# Mutating a minibinder against a bacterial cAMP-binding protein

The target is a bacterial protein annotated as "cAMP-binding protein-catabolite gene activator and regulatory subunit of cAMP-dependent protein kinase".

Target sequence, possibly a single domain: MPLSKGDIVLVPFPFSDLSQTKLRPAVILWVDSQGQDVTVCFISSRNIDQISPEEVALIPEDPEFSETGLKVASKIRVTKIVTIDRKLLQRRLG

Starting minibinder: MSEEDKKIMREFAEIIKKEFEKGRREGDLDGGIEKIIEIANELEEKVDLPPKIKLAIFALKVLPSGSKTFRAIRAAIVRNIIRLLSQ

Computed backbone of the complex, before any changes:
Amino acid sequence: MPLSKGDIVLVPFPFSDLSQTKLRPAVILWVDSQGQDVTVCFISSRNIDQISPEEVALIPEDPEFSETGLKVASKIRVTKIVTIDRKLLQRRLG
Amino acid sequence: MSEEDKKIMREFAEIIKKEFEKGRREGDLDGGIEKIIEIANELEEKVDLPPKIKLAIFALKVLPSGSKTFRAIRAAIVRNIIRLLSQ
Repeated sequence: MPLSKGDIVLVPFPFSDLSQTKLRPAVILWVDSQGQDVTVCFISSRNIDQISPEEVALIPEDPEFSETGLKVASKIRVTKIVTIDRKLLQRRLG
Repeated sequence: MSEEDKKIMREFAEIIKKEFEKGRREGDLDGGIEKIIEIANELEEKVDLPPKIKLAIFALKVLPSGSKTFRAIRAAIVRNIIRLLSQ
């Protein structure tokens, strides 16, 4: 599956506890052209009325929202950046 | 935070808003955002900003440019910065 920065993907997380693993949306920041690594930043559509200091809201009323590939109001957790194996990525949302 | 700091923050909010609107109008939002990053750096030199604003500026700097998705995300961050500075 071709991967590019800006793609919105689903990442199973937490990976270490399969009984608690859920697919979490994330946006790709960087793709390693030499290996398997992908760096992503997590996004959430939960508790959108409670924006913490490390989160930035993406709201459908913003003119640029349609270009994000997101379907609903979301928040980007700008401190939740991880590097993972690309094999963990599921489907692209946009 | 002093009243002088709040005044500087509101002045910069207007400057940032104008650059943002210009970038949108001219079809060069990524270029406009790069100018806004420079303006935000100047603001950080003048005012010890609240942590929430510092994090938003940091996010704007570390997220990549050049894709439709990141242009939209960075634009949302700029709008948030303008709102926070205008309070």

All structures and binding outcomes here are computed, not measured.

## Round 1: Asn80→Lys

How does the binder mutation Asn80→Lys change predicted binding? It boosts it. Asn80, on helix 4, only grazes target Val56, whereas lysine hydrogen-bonds to the backbone of target Pro53 and Glu55, probably thanks to its longer reach. Although binder Leu55 loses contact with target Val78, this variant becomes the parent sequence, on which further mutations are made.

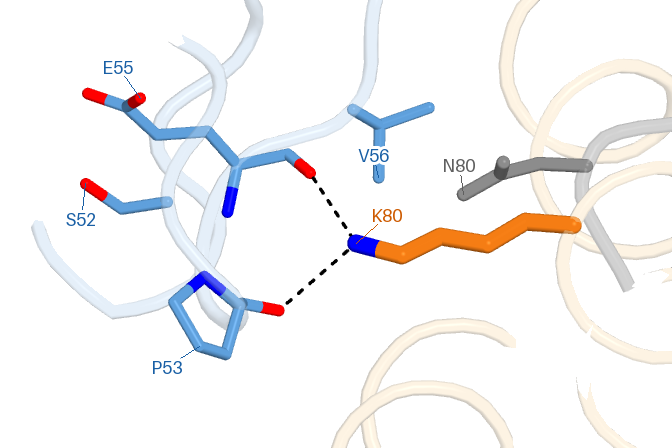
Asn80→Lys, with the old side chain gray, the new one orange, and target Ser52, Pro53, Glu55 and Val56 blue. These views use one predicted model apiece and draw its polar contacts as dashes; only those that persist from model to model count as bonds in the text.

## Round 2: Leu63→Ala and Pro64→Ile

Is predicted binding impaired by Leu63→Ala with Pro64→Ile? Yes, it is. In this binder loop, Pro64 rests against target Lys5 and Leu29, while Leu63 brushes target Leu29 and Val78. Neither replacement keeps a lasting contact, and binder Ser65 loses its backbone hydrogen bond to target Lys5. Either mutation could be unsettling the loop, and both are dropped.

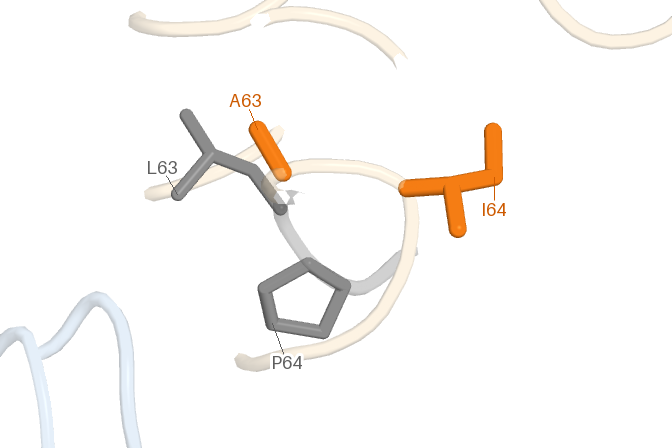
Leu63→Ala and Pro64→Ile, with the old binder laid onto the new pose.

## Round 3: Lys54→Arg

Is the Lys54→Arg variant predicted to bind more strongly or more weakly than the parent sequence? Neither; it is about on par. Both side chains at this helix 3 position are positively charged, and neither steadily engages the target. Lys54 stays.

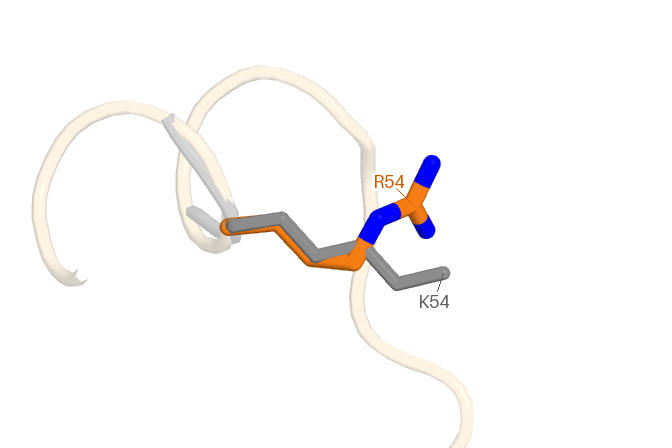
Lys54→Arg, with no target residue near enough to draw.

## Round 4: Ala59→Met and Ile73→Val

Is the variant with Ala59→Met and Ile73→Val an improvement? Yes, predicted binding is far better. On helix 3, Ala59 meets only target Val78, while methionine also reaches Glu54 and Val56. On helix 4, valine keeps isoleucine's contacts with target Leu58 and Ile76 and adds Val56. Binder Lys52 and Leu63 also settle against target Pro53 and Val78, respectively.

The pair seems to fit this largely hydrophobic surface better, though the credit cannot be divided. Both mutations enter the parent sequence.

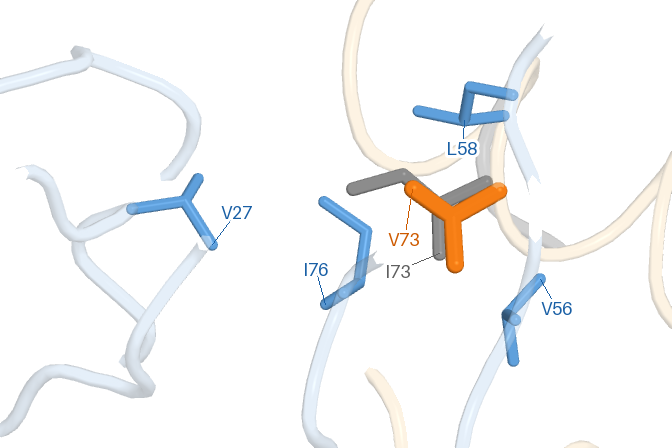
Ile73→Val with target Val27, Val56, Leu58 and Ile76.

## Round 5: Arg24→Leu and Arg71→Lys

What do Arg24→Leu and Arg71→Lys do to predicted binding? They erode it severely. In the parent sequence, Arg24 on helix 1 forms a salt bridge with target Glu64, and Arg71 on helix 4 forms one with target Glu67. The variant cannot be placed reliably on the target. Leucine removes a charge and lysine shortens the reach of another, so either may contribute. Both arginines stay.

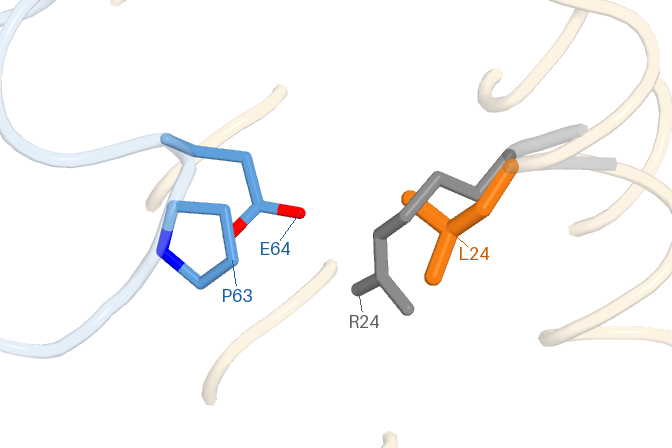
Arg24→Leu with target Pro63 and Glu64.

## Round 6: Leu55→Tyr and Ala76→Val

Do Leu55→Tyr and Ala76→Val impair modelled binding? Yes, greatly. Tyrosine on helix 3 touches target Pro53 and Glu54, just as leucine does. Ala76 on helix 4 skims target Val56, Ala57, Leu58 and Asp62, while valine presses on Leu58, Asp62 and Glu64.

Some contacts form elsewhere, but binder Leu29, Lys52 and Arg71 lose theirs with target Glu64, Pro53 and Glu67, respectively. Added bulk at either site may disturb the fit, and neither mutation is kept.

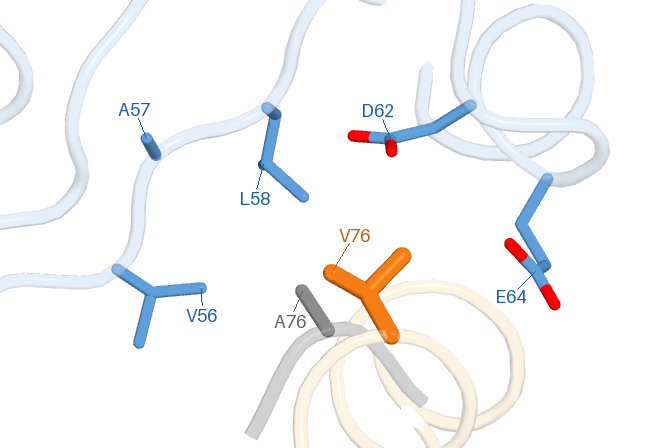
Ala76→Val with target Val56, Ala57, Leu58, Asp62 and Glu64.

## Round 7: Leu63→Ile and Phe70→Glu

Do Leu63→Ile and Phe70→Glu make a stronger or weaker binder? A far weaker one, by prediction. In the parent sequence, loop residue Leu63 touches target Val78, and Phe70 on helix 4 covers target Gly6, Val27, Ile28 and Leu29. No dependable pose emerges for the variant. A charge on that nonpolar patch is plausibly costly, though the loop mutation may also matter. Both are discarded.

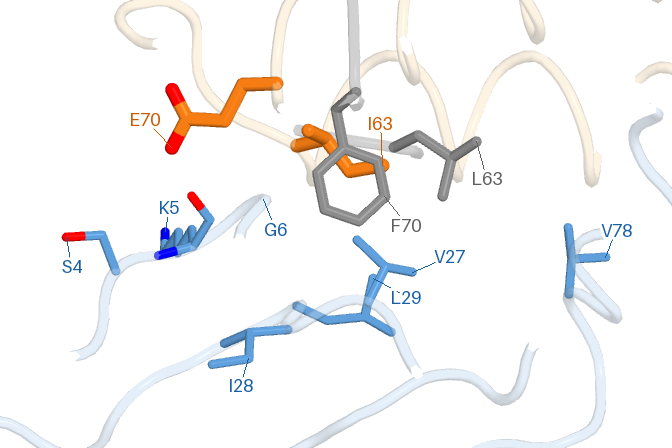
Leu63→Ile and Phe70→Glu with target residues including Gly6, Val27, Ile28, Leu29 and Val78.

## Round 8: Val73→Thr

Does Val73→Thr improve on the parent sequence? No, it is a large step backward in predicted binding. Binder Val73 nestles among target Val56, Leu58 and Ile76, and with threonine the bound arrangement becomes uncertain. The two side chains are nearly the same shape, so the likely cost is burying a hydroxyl among hydrocarbons. Valine stays.

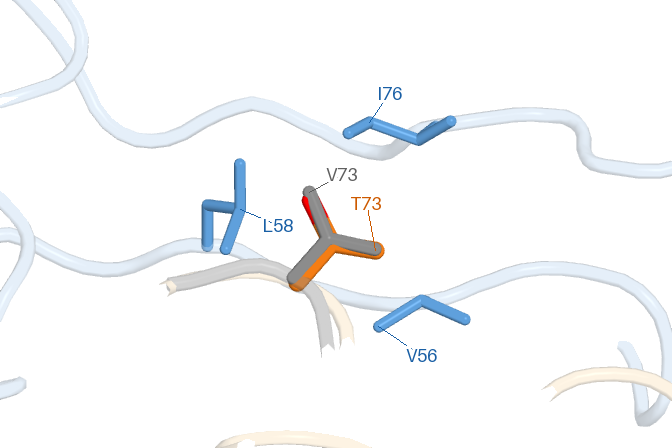
Val73→Thr with target Val56, Leu58 and Ile76.

## Round 9: Thr69→Asn

How does Thr69→Asn affect computed binding? It weakens it sharply. Both residues hydrogen-bond from helix 4 to the backbone of target Gly6, but asparagine leans on target Ile8 instead of Gly6. Binder Phe70 gains contact with target Lys5, while binder Ser65 loses its hydrogen bond to it. Threonine's compact, branched shape may seat the neighboring loop better, and it is retained.

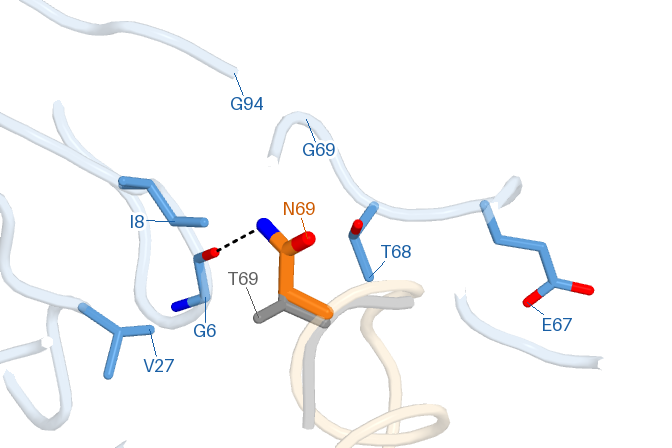
Thr69→Asn with target residues including Gly6, Ile8, Val27 and Thr68.

## Round 10: Leu63→Tyr and Gly66→Ala

Does predicted binding suffer with Leu63→Tyr and Gly66→Ala? Yes, badly. In the binder loop, position 63 trades target Val78 for Leu29, and position 66 loses its faint touch on target Lys5.

Gains elsewhere include a salt bridge from binder Arg79 to target Asp62. However, binder Ser65, Phe70 and Val73 lose their links to target Lys5, Ile28 and Val56, respectively, suggesting a disturbance that spreads beyond the loop. The parent sequence stands.

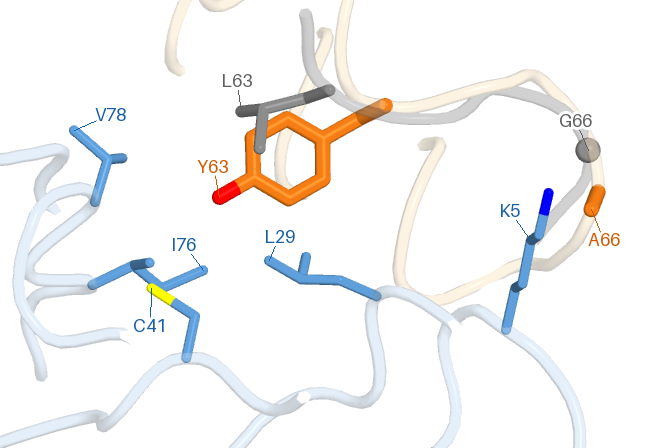
Leu63→Tyr and Gly66→Ala with target Lys5, Leu29, Cys41, Ile76 and Val78.

## Round 11: Ala76→Asp and Lys80→Tyr

Is binding expected to be stronger or weaker with Ala76→Asp and Lys80→Tyr? Much weaker. There is no trustworthy pose, so any explanation rests on the parent sequence. Aspartate would put a negative charge near target Leu58 and Asp62, and tyrosine would remove the amino group suited to bonding with the backbone of target Pro53 and Glu55. Neither helix 4 mutation is kept.

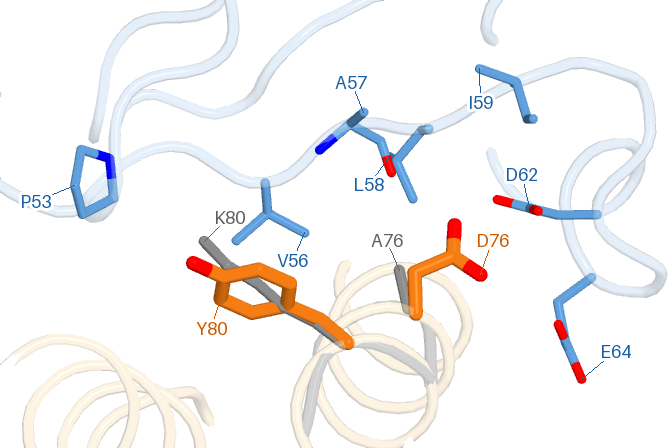
Ala76→Asp and Lys80→Tyr laid onto the earlier pose, with target residues including Pro53, Val56, Leu58 and Asp62.

## Round 12: Gly66→Ser and Arg71→Lys

Are Gly66→Ser and Arg71→Lys an improvement? No, predicted binding falls a long way. Serine in the loop loses glycine's light contact with target Lys5, and lysine only grazes target Glu67, where arginine makes a salt bridge. As in round 5, Arg71→Lys is a suspect, but again it comes with a second mutation. Both are dropped.

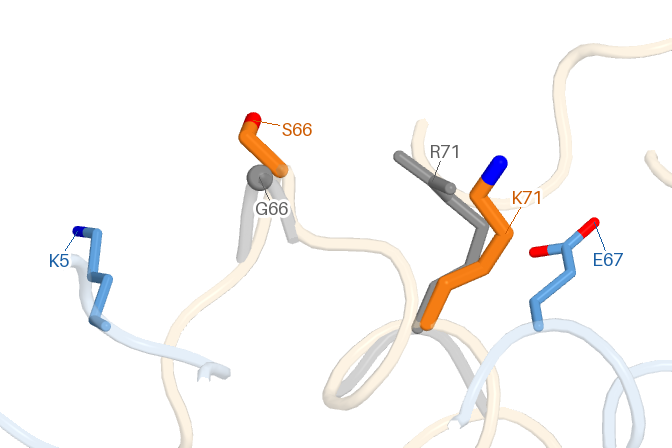
Gly66→Ser and Arg71→Lys with target Lys5 and Glu67.

## Round 13: Leu55→Asp and Pro64→Lys

How do Leu55→Asp and Pro64→Lys change modelled binding? They erode it heavily, leaving no convincing pose. Binder Leu55 lies against target Pro53 and Glu54, and binder Pro64 against target Lys5. Each mutation would bring like charges together, aspartate near Glu54 and lysine near Lys5, so repulsion is a reasonable guess. Neither is carried forward.

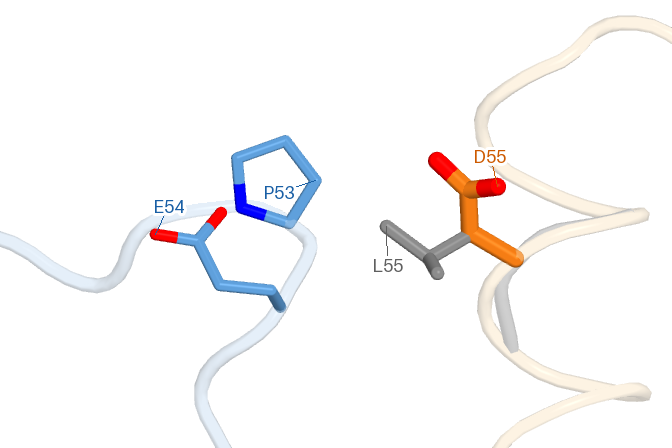
Leu55→Asp laid onto the earlier pose, with target Pro53 and Glu54.

## Round 14: Met59→Gln and Phe70→Met

Is predicted binding impaired by Met59→Gln with Phe70→Met? Yes, severely. Glutamine still touches target Val78 and hydrogen-bonds to the backbone of Glu54, but gives up packing against Glu54 and Val56. Methionine at 70 retains only target Val27 from the patch that the ring covers. Thinner packing may be responsible, though which site matters more is unresolved. The parent sequence is unchanged.

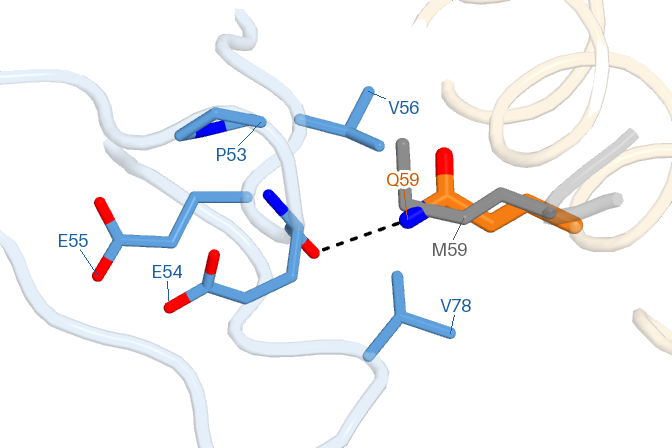
Met59→Gln with target Pro53, Glu54, Glu55, Val56 and Val78.

## Round 15: Lys52→His and Ile77→Leu

Is the variant with Lys52→His and Ile77→Leu a stronger or weaker binder? It is predicted to be stronger. Position 52 on helix 3 still touches target Pro53, and position 77 on helix 4 still touches target Val56, while binder Met59 loses its contact with Val56. These contacts do not explain the gain. Both mutations join the parent sequence.

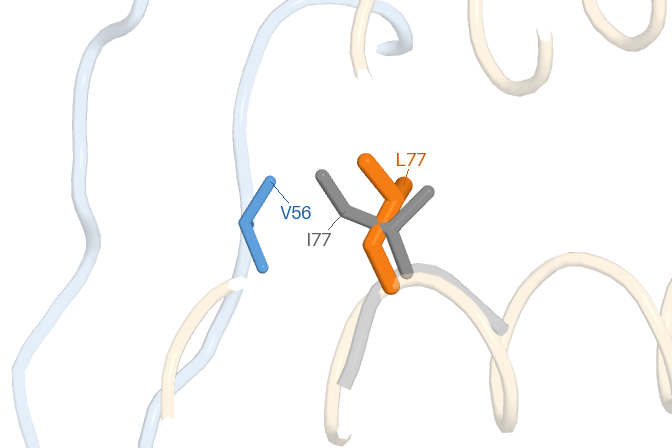
Ile77→Leu with target Val56.

## Round 16: Leu55→Asn

Is Leu55→Asn an improvement over the parent sequence? No, it is a major predicted setback. Leucine rests on target Pro53 and Glu54, whereas asparagine makes no lasting contact. Because this mutation comes alone, it suggests that nonpolar packing matters at this spot on helix 3. Leu55 stays.

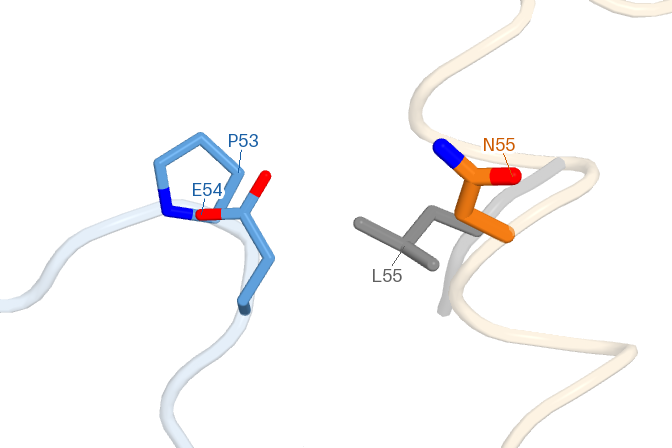
Leu55→Asn with target Pro53 and Glu54.

## Round 17: Ala56→Ile

What does Ala56→Ile do to predicted binding? It lowers it steeply. Binder Ala56 on helix 3 has no regular partner on the target, while isoleucine reaches target Val56 and Val78, and the pose shifts. Other contacts form, but binder Leu55 leaves target Pro53 and Glu54, and binder Met59 also leaves Glu54. The larger side chain may wedge the helix out of place. Alanine is retained.

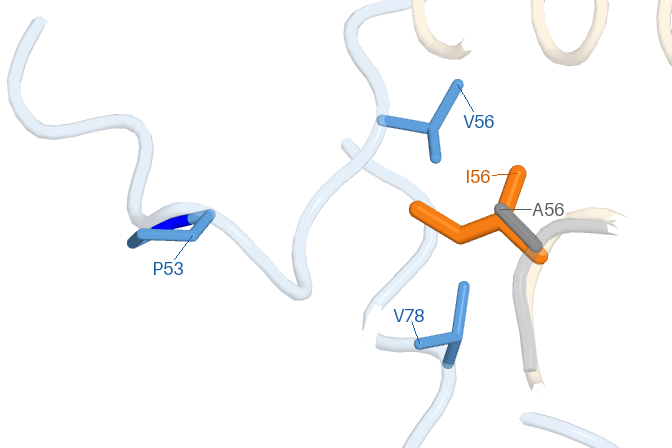
Ala56→Ile with target Pro53, Val56 and Val78, the old binder laid onto the new pose.

## Round 18: Arg10→Lys and Phe70→Ala

Do Arg10→Lys and Phe70→Ala impair predicted binding? No, it is roughly preserved. Position 10 on helix 1 makes no steady target contact either way. Alanine at 70 gives up target Val27, Ile28 and Leu29 and merely brushes Gly6.

The pose shifts, with binder Leu55 and Met59 leaving the target's Pro53–Glu54 loop. Binder Met59 now meets target Cys41, binder Thr69 meets target Gly94, and binder Val62 makes a backbone hydrogen bond to target Lys5. These contacts may offset the missing ring. With no clear gain, the parent sequence stands.

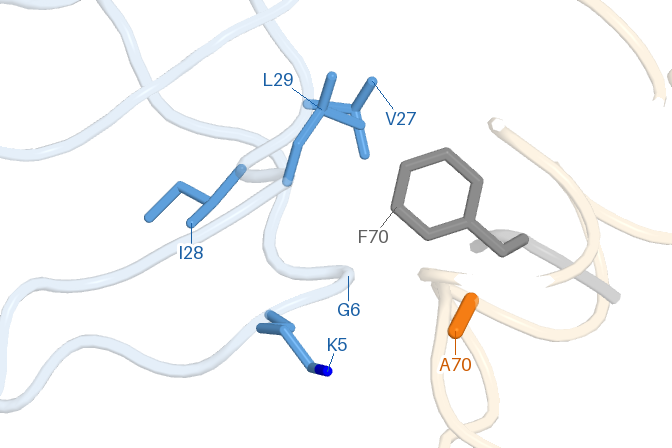
Phe70→Ala with target Lys5, Gly6, Val27, Ile28 and Leu29.

## What this target wants from a binder

The best design carries Lys52→His, Ala59→Met, Ile73→Val, Ile77→Leu and Asn80→Lys, and is predicted to bind far better than the start, with a confidently modelled interface.

Final sequence: MSEEDKKIMREFAEIIKKEFEKGRREGDLDGGIEKIIEIANELEEKVDLPPHIKLAIFMLKVLPSGSKTFRAVRAALVRKIIRLLSQ

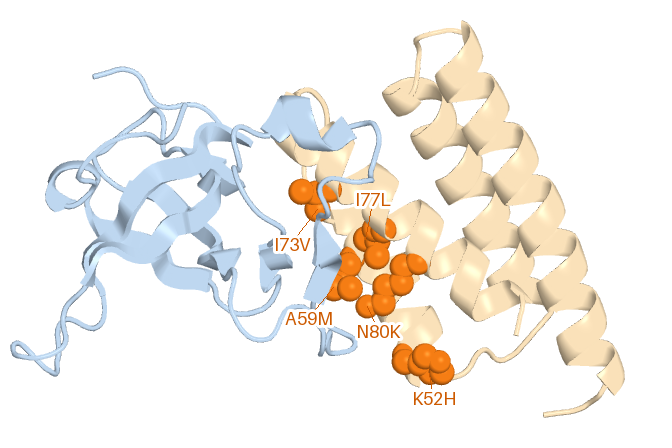
The final complex, with the target pale blue, the binder pale orange, and side chains that differ from the start as orange spheres.

The predictions favor a nonpolar center, with binder Val73 and Leu77 against the target strands bearing Val56, Leu58 and Ile76. Beside it, binder His52, Leu55, Met59 and Leu63 cover target Pro53, Glu54 and Val78. The evidence for nonpolar side chains is clearest at 55 and 73, where lone polar mutations cost heavily. Binder Phe70 covers the patch around target Val27, but the ring appears dispensable if the pose shifts.

Around this center, the predictions favor lysine at 80 to hydrogen-bond with the target backbone, threonine at 69 against target Gly6, and a loop that keeps Pro64, Ser65 and Gly66 near target Lys5. The best design also keeps arginines at 24, 71 and 79 on the side facing the target's acidic Glu64 and Glu67, though none is tested alone.

The predictions disfavor bulk at binder position 56 and, less certainly because those mutations come in pairs, larger residues at 76 and negative charges at 55, 70 or 76. A new contact is no guarantee of better predicted binding, especially when it displaces existing ones.